# Substitutions in a minibinder against a Bacilli N-acetyltransferase domain

The starting design is an 80-residue helical minibinder for which modelling finds no reliable placement on its target, an N-acetyltransferase domain-containing protein from Bacilli. All structures and changes in binding described here are computational predictions, not laboratory measurements.

Target sequence: MIIRPIQSEDNAEIEAVIRDCLIEFGGNREGLAWQDDSLRALSRYYEPEGRAYWVVEKDGRVIGGAGIAPFADSSEVCELQKMYLRQEIRGTGIAAQLLATCLDFAKRHYKQCYLETLQTMEAANRFYRKHGFRKLEVPLAGSEHFACDAWYIMDLHS

Starting design: MSASLRRLERAIELFEAGRVTNPELVRQLFINAFDVLFDVSEDERERAQRIFERYERVRERFADDPLFREAQEEARRLLR

The predicted pose of the binder on its target:
């Protein structure tokens, strides 16, 4: 498996991965990646400085990805975005490798990394705490993912 | 076995028994299948693969079930 930056040729495959994962998982629309003009041309959304998206490639196929972008146009806080993986690579440890790739980028551009998830995703919550995120009592101001009920932040330079 | 993999297997067992009575069970099946991403170690990979084969068979078995389709369509509509 290879983690690499997104290219424009990946847009159709990664859009399909994200939509299939969201449909497969039965998530609540109100907070789960429905801000979606970017999905058709995901590589273009991540072109500006301070944004980046990585895809996971296996056997010539795009099977997942994750990205970093400014949270609410902040120059100091980024958001971990659109971390989705097809079924066949779940349970391989790739989530930790993908997170590390995103955080290495985030450290070069931001002071903090923020994310939102669901309380019922118990392993995800433990995973983020294990990797240095701390839980918040409320979402950061500017949050638009109302379906999420768990919020995390990490200081990138402590 | 990791707690996330155990939760997924238990959810699968409900569908293997053939009793799908509400959309919440369908949603929990999919949430548990995703959450395994964050918890399963390399030494559980073969067990996880066998459980995901069962998960796929459940998805295929219920693909035309009205409750199952409704829950998937509702999630899809909500994600637009």
């Amino acid at each position: 498996m290879i983690i690499r930056p997104i290219q424009s040729e990946d847009n159709a495959e990664i859009e399909a991965v994200i939509r299939d994962c969201l449909i497969e998982f039965g998530g609540n629309r109100e907070g789960l990646a429905w801000q979606d003009d970017s999905l058709r041309a995901l590589s273009r959304y991540y072109e500006p400085e301070g944004r980046a998206y990585w895809v996971v490639e296996k056997d010539g196929r795009v099977i997942g990805g994750a990205g970093i972008a400014p949270f609410a146009d902040s120059s100091e806080v980024c958001e971990l975005q659109k971390m989705y993986l097809r079924q066949e690579i779940r349970g391989t440890g790739i989530a930790a490798q993908l997170l590390a790739t995103c955080l290495d980028f985030a450290k070069r551009h931001y002071k903090q990394c923020y994310l939102e998830t669901l309380q019922t995703m118990e392993a995800a919550n433990r995973f983020y705490r294990k990797h240095g995120f701390r839980k918040l009592e409320v979402p950061l101001a500017g949050s638009e993912h109302f379906a999420c009920d768990a919020w995390y932040i990490m200081d990138l330079h402590s | 076995m990791s707690a996330s993999l155990r939760r997924l297997e238990r959810a699968i067992e409900l569908f293997e028994a053939g009793r799908v009575t509400n959309p919440e069970l369908v949603r929990q099946l999919f949430i548990n299948a995703f959450d395994v991403l964050f918890d399963v170690s390399e030494d559980e990979r073969e067990r996880a693969q066998r459980i995901f084969e069962r998960y796929e068979r459940v998805r295929e078995r219920f693909a035309d079930d009205p409750l199952f389709r409704e829950a998937q369509e509702e999630a899809r509509r909500l994600l637009r």

Each mutant is made from the best design so far and compared with it. Residues belong to the binder unless identified as the target's.

## p.Leu37Gln and p.Arg76Gly

Together, p.Leu37Gln and p.Arg76Gly have a large positive predicted effect, and both are carried forward. The binder now takes a defined position. Gln37, in helix 2, hydrogen-bonds to the backbone of target Met83, which a leucine side chain cannot do, and rests against target Leu85 and Arg90. Gly76, in helix 4, grazes target Phe25. Removing the long arginine may let that helix approach, but the two contributions cannot be separated.

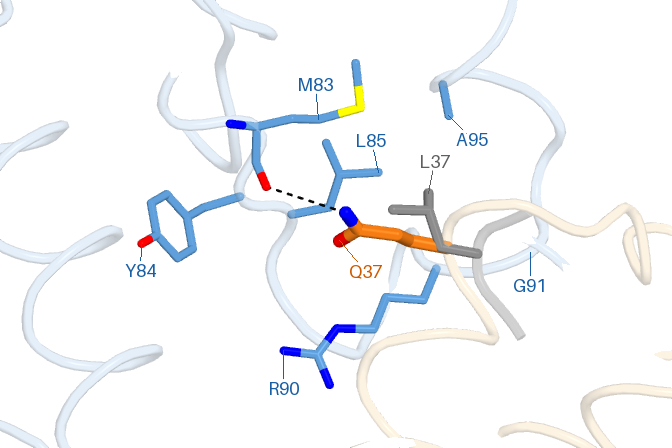
The p.Leu37Gln site, with the old side chain in gray, the new one in orange and target residues, including Met83, Leu85 and Arg90, in blue. Here and below, any dashes link polar atoms that lie close in one sampled model; the text counts only contacts that most of the models share.

## p.Arg69Gln and p.Gly76Phe

The predicted effect of p.Arg69Gln with p.Gly76Phe is strongly negative, so neither is kept. Position 69 has no stable target contact in either form. Phe76 reaches target Leu22 and Trp34, but Phe30, Ala33 and Val36 lose their contacts with target Glu24, Arg90 and Gly91, respectively. The added ring may find room only by displacing helix 2.

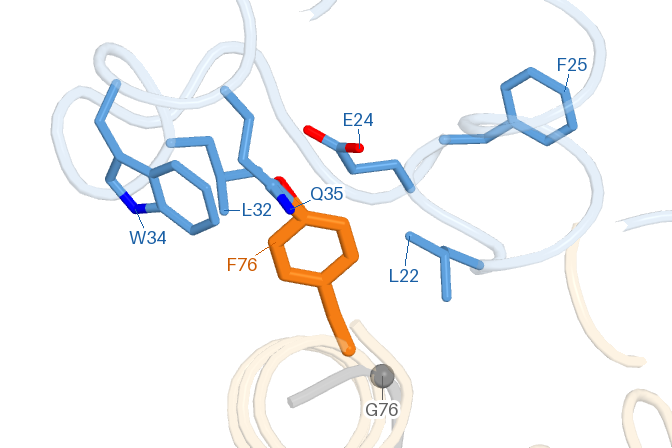
The p.Gly76Phe site with target Leu22, Phe25 and Trp34.

## p.Gln37Lys and p.Arg80Phe

Combining p.Gln37Lys and p.Arg80Phe gives a large negative predicted effect, and the pair is discarded. The binder can no longer be placed reliably. Lysine may be a poor replacement for the amide that bonded to target Met83, especially beside the positive charge of target Arg90. Terminal Arg80 lay against target Trp34, however, so its replacement may also matter.

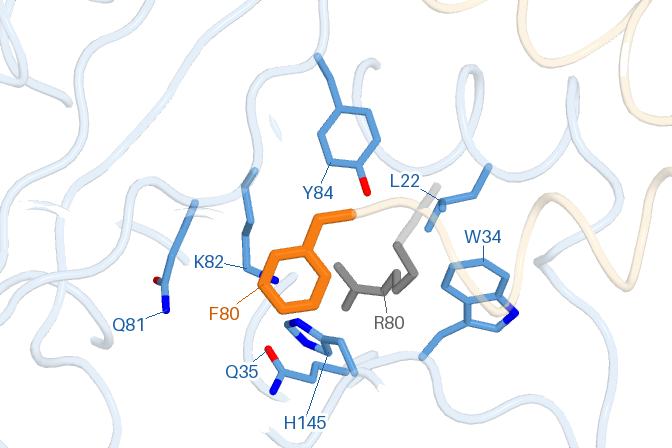
The p.Arg80Phe site, with the mutant overlaid on the earlier pose, near target Trp34, Lys82 and Tyr84.

## p.Phe34Gln and p.Ser41Val

For p.Phe34Gln with p.Ser41Val, the predicted effect is positive, and this mutant becomes the best design so far. Gln34, in helix 2, retains contact with target Phe25 and Met121 but not Tyr84. Loop residue Val41 keeps the backbone hydrogen bond to target Gly91 and trades serine's additional bond for packing. Elsewhere, Ile31 gains contact with target Met121 and Arg80 bonds to the backbone of target Glu30, while other contacts lapse. Neither substitution can be credited alone.

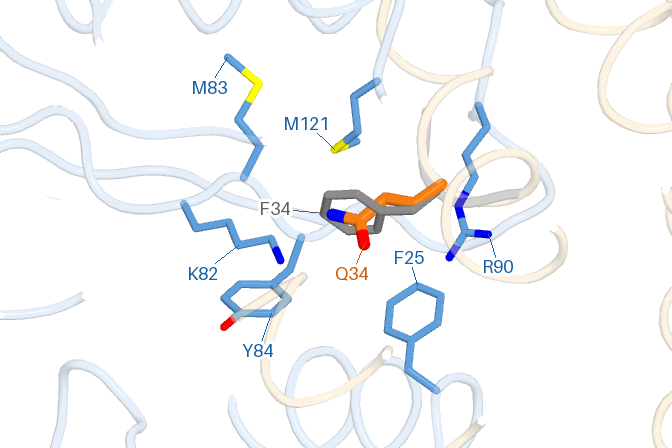
The p.Phe34Gln site with target Phe25, Tyr84 and Met121.

## p.Leu79Lys

On its own, p.Leu79Lys has a negative predicted effect, and leucine stays. Leu79, in helix 4, nestles against target Phe25 and Met121 while its backbone bonds to target Lys82. Lysine gives up these interactions and only brushes target Ala147 and Cys148. A charged tip probably suits this nonpolar patch poorly.

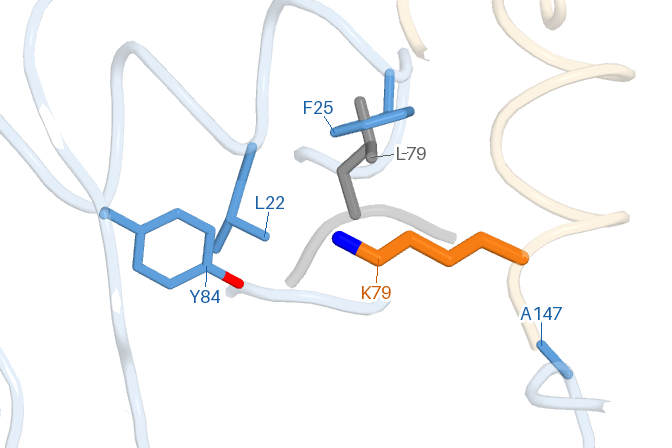
The p.Leu79Lys site, with the old binder overlaid on the new pose, near target Phe25 and Ala147.

## p.Arg7Leu and p.Gln37Tyr

A strongly negative predicted effect follows p.Arg7Leu with p.Gln37Tyr, and both are dropped. No dependable pose remains. Leucine cannot form the salt bridge that Arg7, in helix 1, made with target Glu122, and tyrosine may be too bulky for the space Gln37 occupied beside target Leu85 and Arg90. Either change could be responsible.

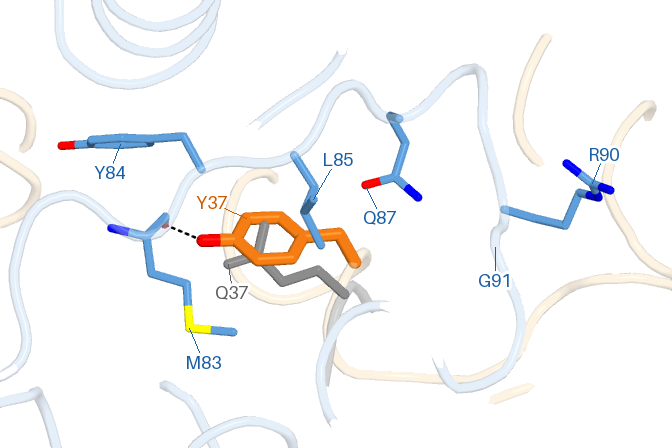
The p.Gln37Tyr site with target Met83, Leu85 and Arg90.

## p.Asp35Met and p.Leu79Asp

The mutant carrying p.Asp35Met and p.Leu79Asp shows a large negative predicted effect and is set aside. Its position on the target is uncertain. Asp35, in helix 2, had hydrogen-bonded to the backbone of target Glu122, Ala123 and Ala124. These begin a helix, where exposed amide groups typically favor a carboxylate over methionine. Asp79 also puts a charge where leucine met a nonpolar surface, so both substitutions plausibly contribute.

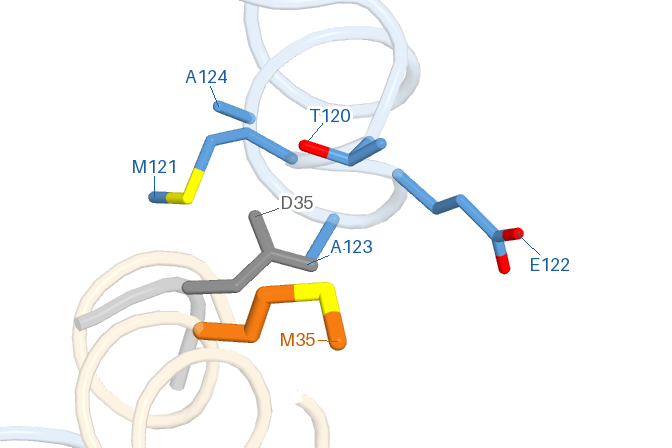
The p.Asp35Met site with target Thr120 through Ala124.

## p.Phe30Ala and p.Glu42Arg

With p.Phe30Ala and p.Glu42Arg, the predicted effect is negative, and neither is retained. Ala30, in helix 2, still touches target Phe25, though it offers less surface. In the loop, Glu42 had a backbone hydrogen bond to target Gly91 and lay against target Thr92, whereas Arg42 makes no lasting contact. Since that bond involved only main-chain atoms, its loss suggests a shift in the loop.

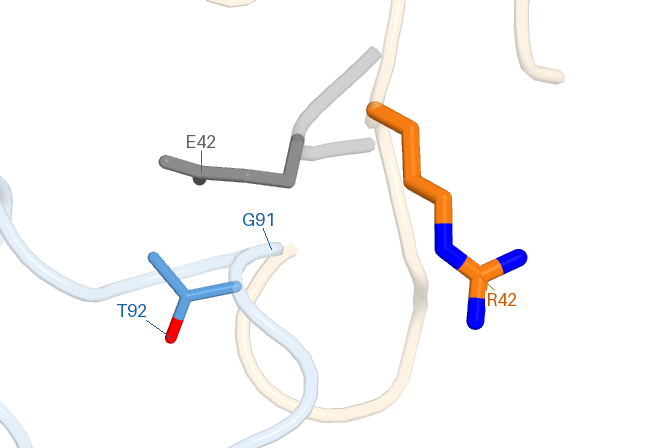
The p.Glu42Arg site with target Gly91 and Thr92.

## p.Val41Ser and p.Arg45Lys

Pairing p.Val41Ser with p.Arg45Lys has a strongly negative predicted effect, leaving the best design so far unchanged. Position 41 lets go of target Gly91, position 45 in helix 3 loses its bond to the backbone of target Arg90, and Glu42 also loses its bond to target Gly91. Serine bonded to that glycine in an earlier design, so its return seems an incomplete explanation. Lysine may lack the reach and bonding geometry of arginine.

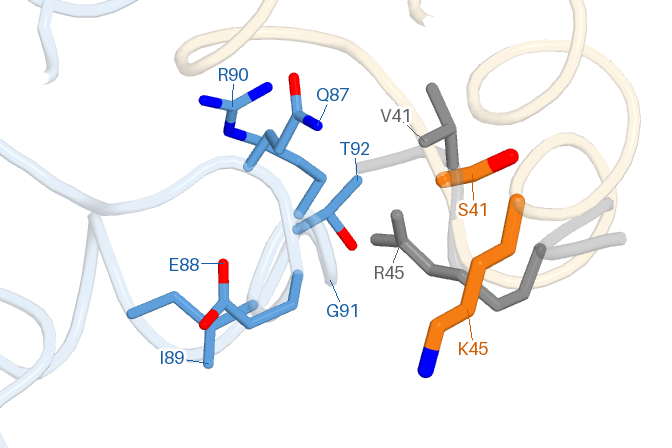
The p.Val41Ser and p.Arg45Lys sites with target Gln87 through Thr92.

## p.Arg59Tyr and p.Leu79Trp

The predicted effect is negative when p.Arg59Tyr accompanies p.Leu79Trp, and the pair is not kept. In helix 3, Tyr59 meets target Ile23 instead of bonding to the backbone of target Glu24. Trp79 touches target Leu22 and Phe25 but lacks leucine's contacts with target Met121 and Lys82. Size may therefore matter at position 79 as well as nonpolar character, although the lost bond at 59 is another possible cause.

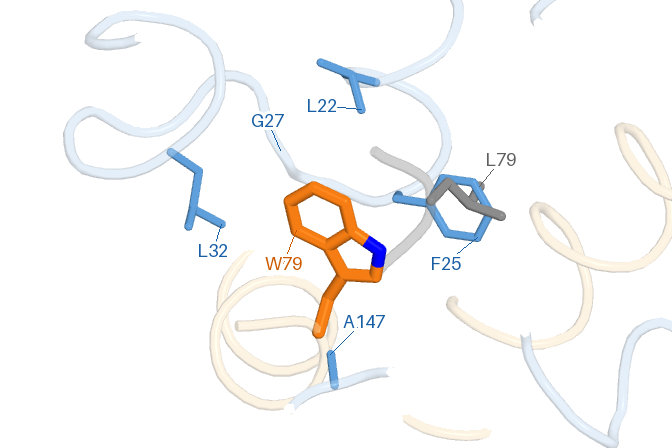
The p.Leu79Trp site, with the old binder overlaid on the new pose, near target Leu22 and Phe25.

## p.Phe38Tyr

The single substitution p.Phe38Tyr has a positive predicted effect and is carried forward. Both rings project from helix 2 onto target Met121, Ala123, Ala124, Phe127 and Tyr128, a largely nonpolar site suited to an aromatic side chain. No new hydrogen bond appears, and Ile31 and Leu78 lose contact with target Met121 and Ala147, respectively. The contacts do not explain the benefit of the hydroxyl.

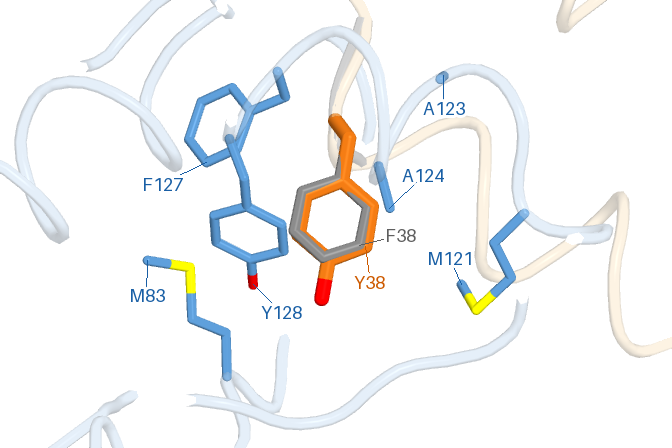
The p.Phe38Tyr site with target Met121, Phe127 and Tyr128.

## p.Asp35Arg and p.Glu73Ala

Introducing p.Asp35Arg and p.Glu73Ala produces a large negative predicted effect, and the mutant is discarded. The binder loses its defined placement. Glu73, in helix 4, only skimmed target Gly26, whereas Asp35 bonded to the backbone of target Glu122 through Ala124. Charge reversal at position 35 is thus the likelier cause, though this pair does not isolate it.

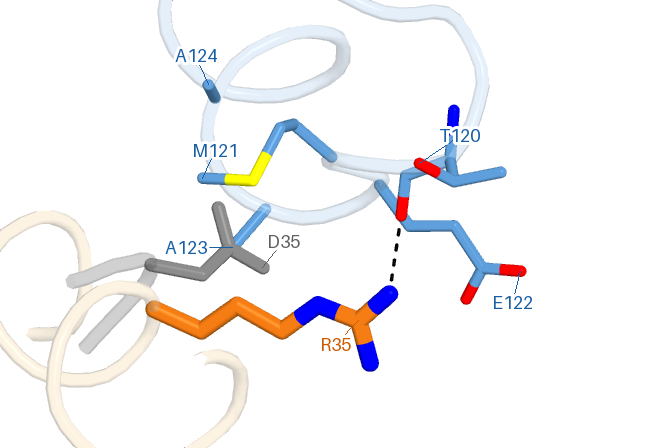
The p.Asp35Arg site with target Thr120 through Ala124.

## p.Val40Asp and p.Glu73Ala

The predicted effect of p.Val40Asp with p.Glu73Ala is positive, and both join the best design so far. Loop residue Val40 made only glancing contact with target Gly91 and Gly93, while Asp40 settles against the latter. Ala73, like the glutamate before it, hardly reaches target Gly26. A polar side chain may suit the exposed backbone of the target's glycine-rich loop, but either substitution could supply the gain.

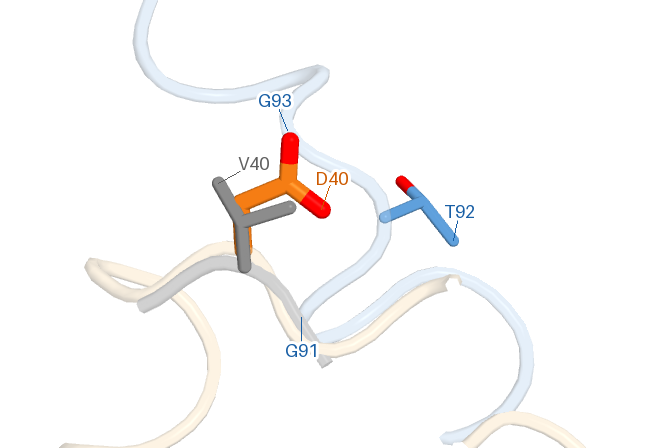
The p.Val40Asp site with target Gly91, Thr92 and Gly93.

## p.Asp40Thr and p.Arg45Leu

Together, p.Asp40Thr and p.Arg45Leu have a negative predicted effect and are not adopted. Thr40 preserves the contact with target Gly93. Leu45 leans on target Thr92 but cannot reproduce arginine's hydrogen bonds to the backbone of target Arg90 and Gly91, and Glu42 detaches from target Gly91 and Thr92. The lost bonding probably outweighs the contacts gained, which include Phe52 with target Arg90.

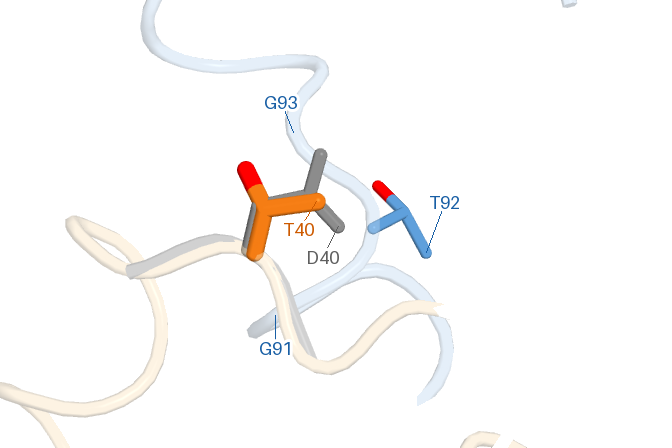
The p.Asp40Thr site with target Gly91, Thr92 and Gly93.

## p.Glu42Leu

For p.Glu42Leu alone, the predicted effect is negative, so glutamate remains. Leu42 still lies against target Thr92, but the backbone bond to target Gly91 disappears, as does the packing of Val36 against target Arg90. That bond was also absent with arginine here, suggesting that glutamate helps hold the loop in a suitable shape.

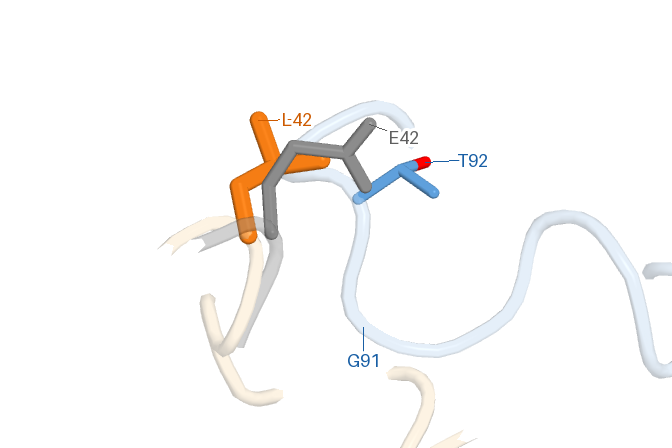
The p.Glu42Leu site with target Gly91 and Thr92.

## p.Asp35Arg

By itself, p.Asp35Arg has a strongly negative predicted effect and is rejected. This substitution is enough to leave the binder without a reliable pose. Aspartate can accept hydrogen bonds from the backbone of target Glu122 through Ala124 and complement the partial positive charge at the start of that helix. Arginine, a long, positively charged donor, presumably does neither.

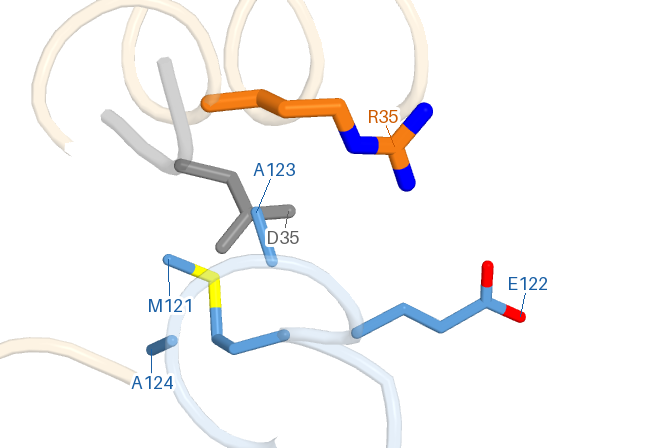
The p.Asp35Arg site with target Met121 through Ala124.

## p.Gln34Tyr and p.Tyr55Leu

A large negative predicted effect accompanies p.Gln34Tyr with p.Tyr55Leu, and neither is kept. Tyr34 adds contact with target Met121 and a bond to the backbone of target Met83. In helix 3, however, Leu55 loses tyrosine's hydrogen bond to target Glu24 and its packing against target Glu24 and Gln87. Val36 also separates from target Arg90 and Gly91. The missing Tyr55 interactions, crowding at position 34, or both may be responsible.

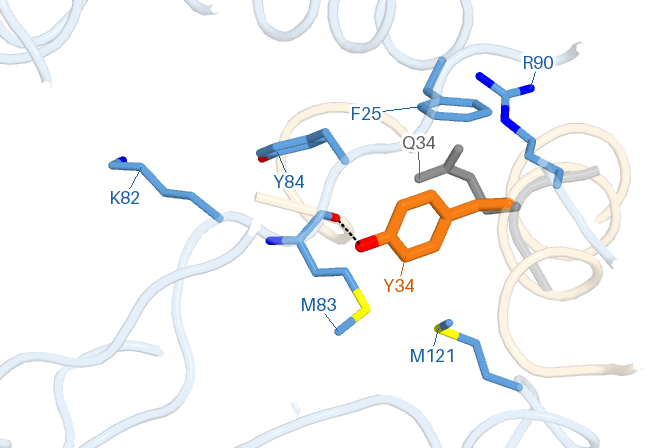
The p.Gln34Tyr site with target Phe25, Met83 and Met121.

## p.Arg45Met and p.Arg77His

When p.Arg45Met is combined with p.Arg77His, the predicted effect is strongly negative, and both arginines stay. The mutant has no well-defined position on the target. Arg77, in helix 4, only grazed target Glu30 and Ala147. The likelier cause is methionine's inability to replace the bonds from Arg45 to the backbone of target Arg90 and Gly91.

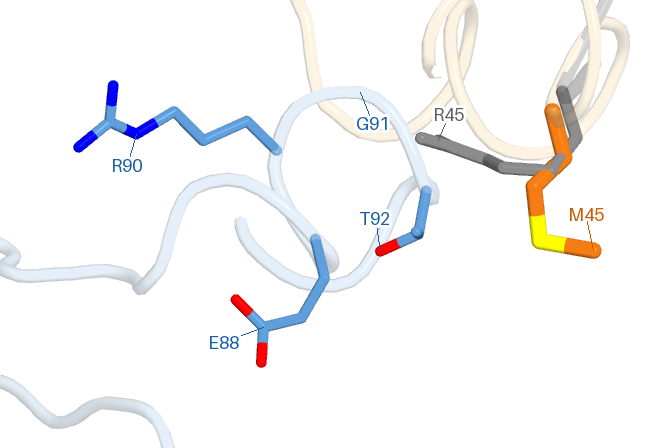
The p.Arg45Met site, with the mutant overlaid on the earlier pose, near target Arg90, Gly91 and Thr92.

## p.Ala3Phe and p.Ala33Ser

The pair p.Ala3Phe and p.Ala33Ser has a large negative predicted effect and is dropped. Position 3, in helix 1, has no persistent target contact before or after, and Ser33, in helix 2, loses alanine's light touch on target Glu24 and Arg90. The binder shifts, parting Ile31 from target Leu118 and Val36 from target Arg90 and Gly91. The local contacts do not reveal why it moves.

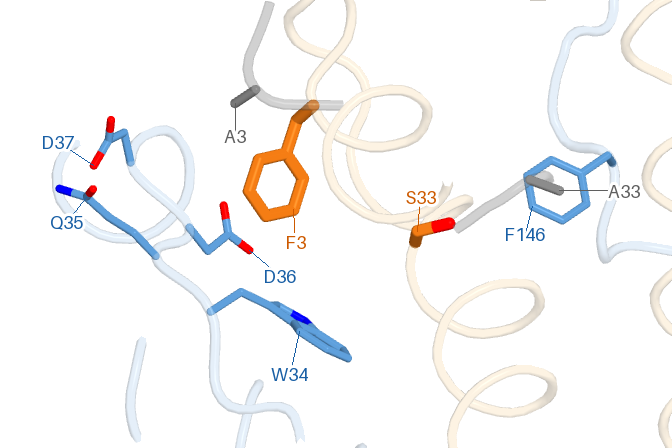
The p.Ala3Phe and p.Ala33Ser substitutions, with the old binder overlaid on the new pose, and target Trp34 through Asp37 and Phe146.

## The design with the retained substitutions

The best design overall arises from the p.Val40Asp and p.Glu73Ala mutant, which also carries p.Phe34Gln, p.Leu37Gln, p.Phe38Tyr, p.Ser41Val and p.Arg76Gly. Relative to the start, the combined predicted effect is strongly positive, and the interface is modelled with confidence.

Final design: MSASLRRLERAIELFEAGRVTNPELVRQLFINAQDVQYDDVEDERERAQRIFERYERVRERFADDPLFREAQAEAGRLLR

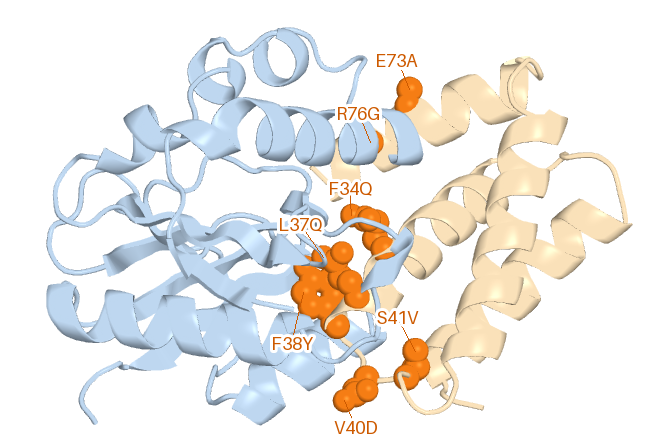
The whole final complex, with the target in pale blue, the binder in pale orange and side chains that differ from the start as orange spheres.

## What the predictions favor against this target

The predictions favor a binder that combines hydrogen bonds to the target's backbone with well-fitted nonpolar packing. Helix 2 is central, with a short, acidic Asp35 at the helix beginning at target Glu122, a neutral Gln37 amide beside target Met83, and an aromatic Tyr38 against target Phe127 and Tyr128. Along target Arg90 through Gly93, the favored combination is Asp40, Val41, Glu42 and a hydrogen-bonding Arg45. Tyr55 and Arg59 face target Glu24, while a small Gly76 and an aliphatic Leu79 fit against target Phe25.

Single substitutions support the preferences at positions 35, 38, 42 and 79; the others are inferred from paired changes. The predictions argue against a positive charge at 35, leucine at 42 and lysine at 79 and, less directly, against bulk at 76 or 79 and replacement of Gln37, Arg45 or Tyr55. New packing is generally disfavored when it comes at the cost of the hydrogen bonds around target Gly91.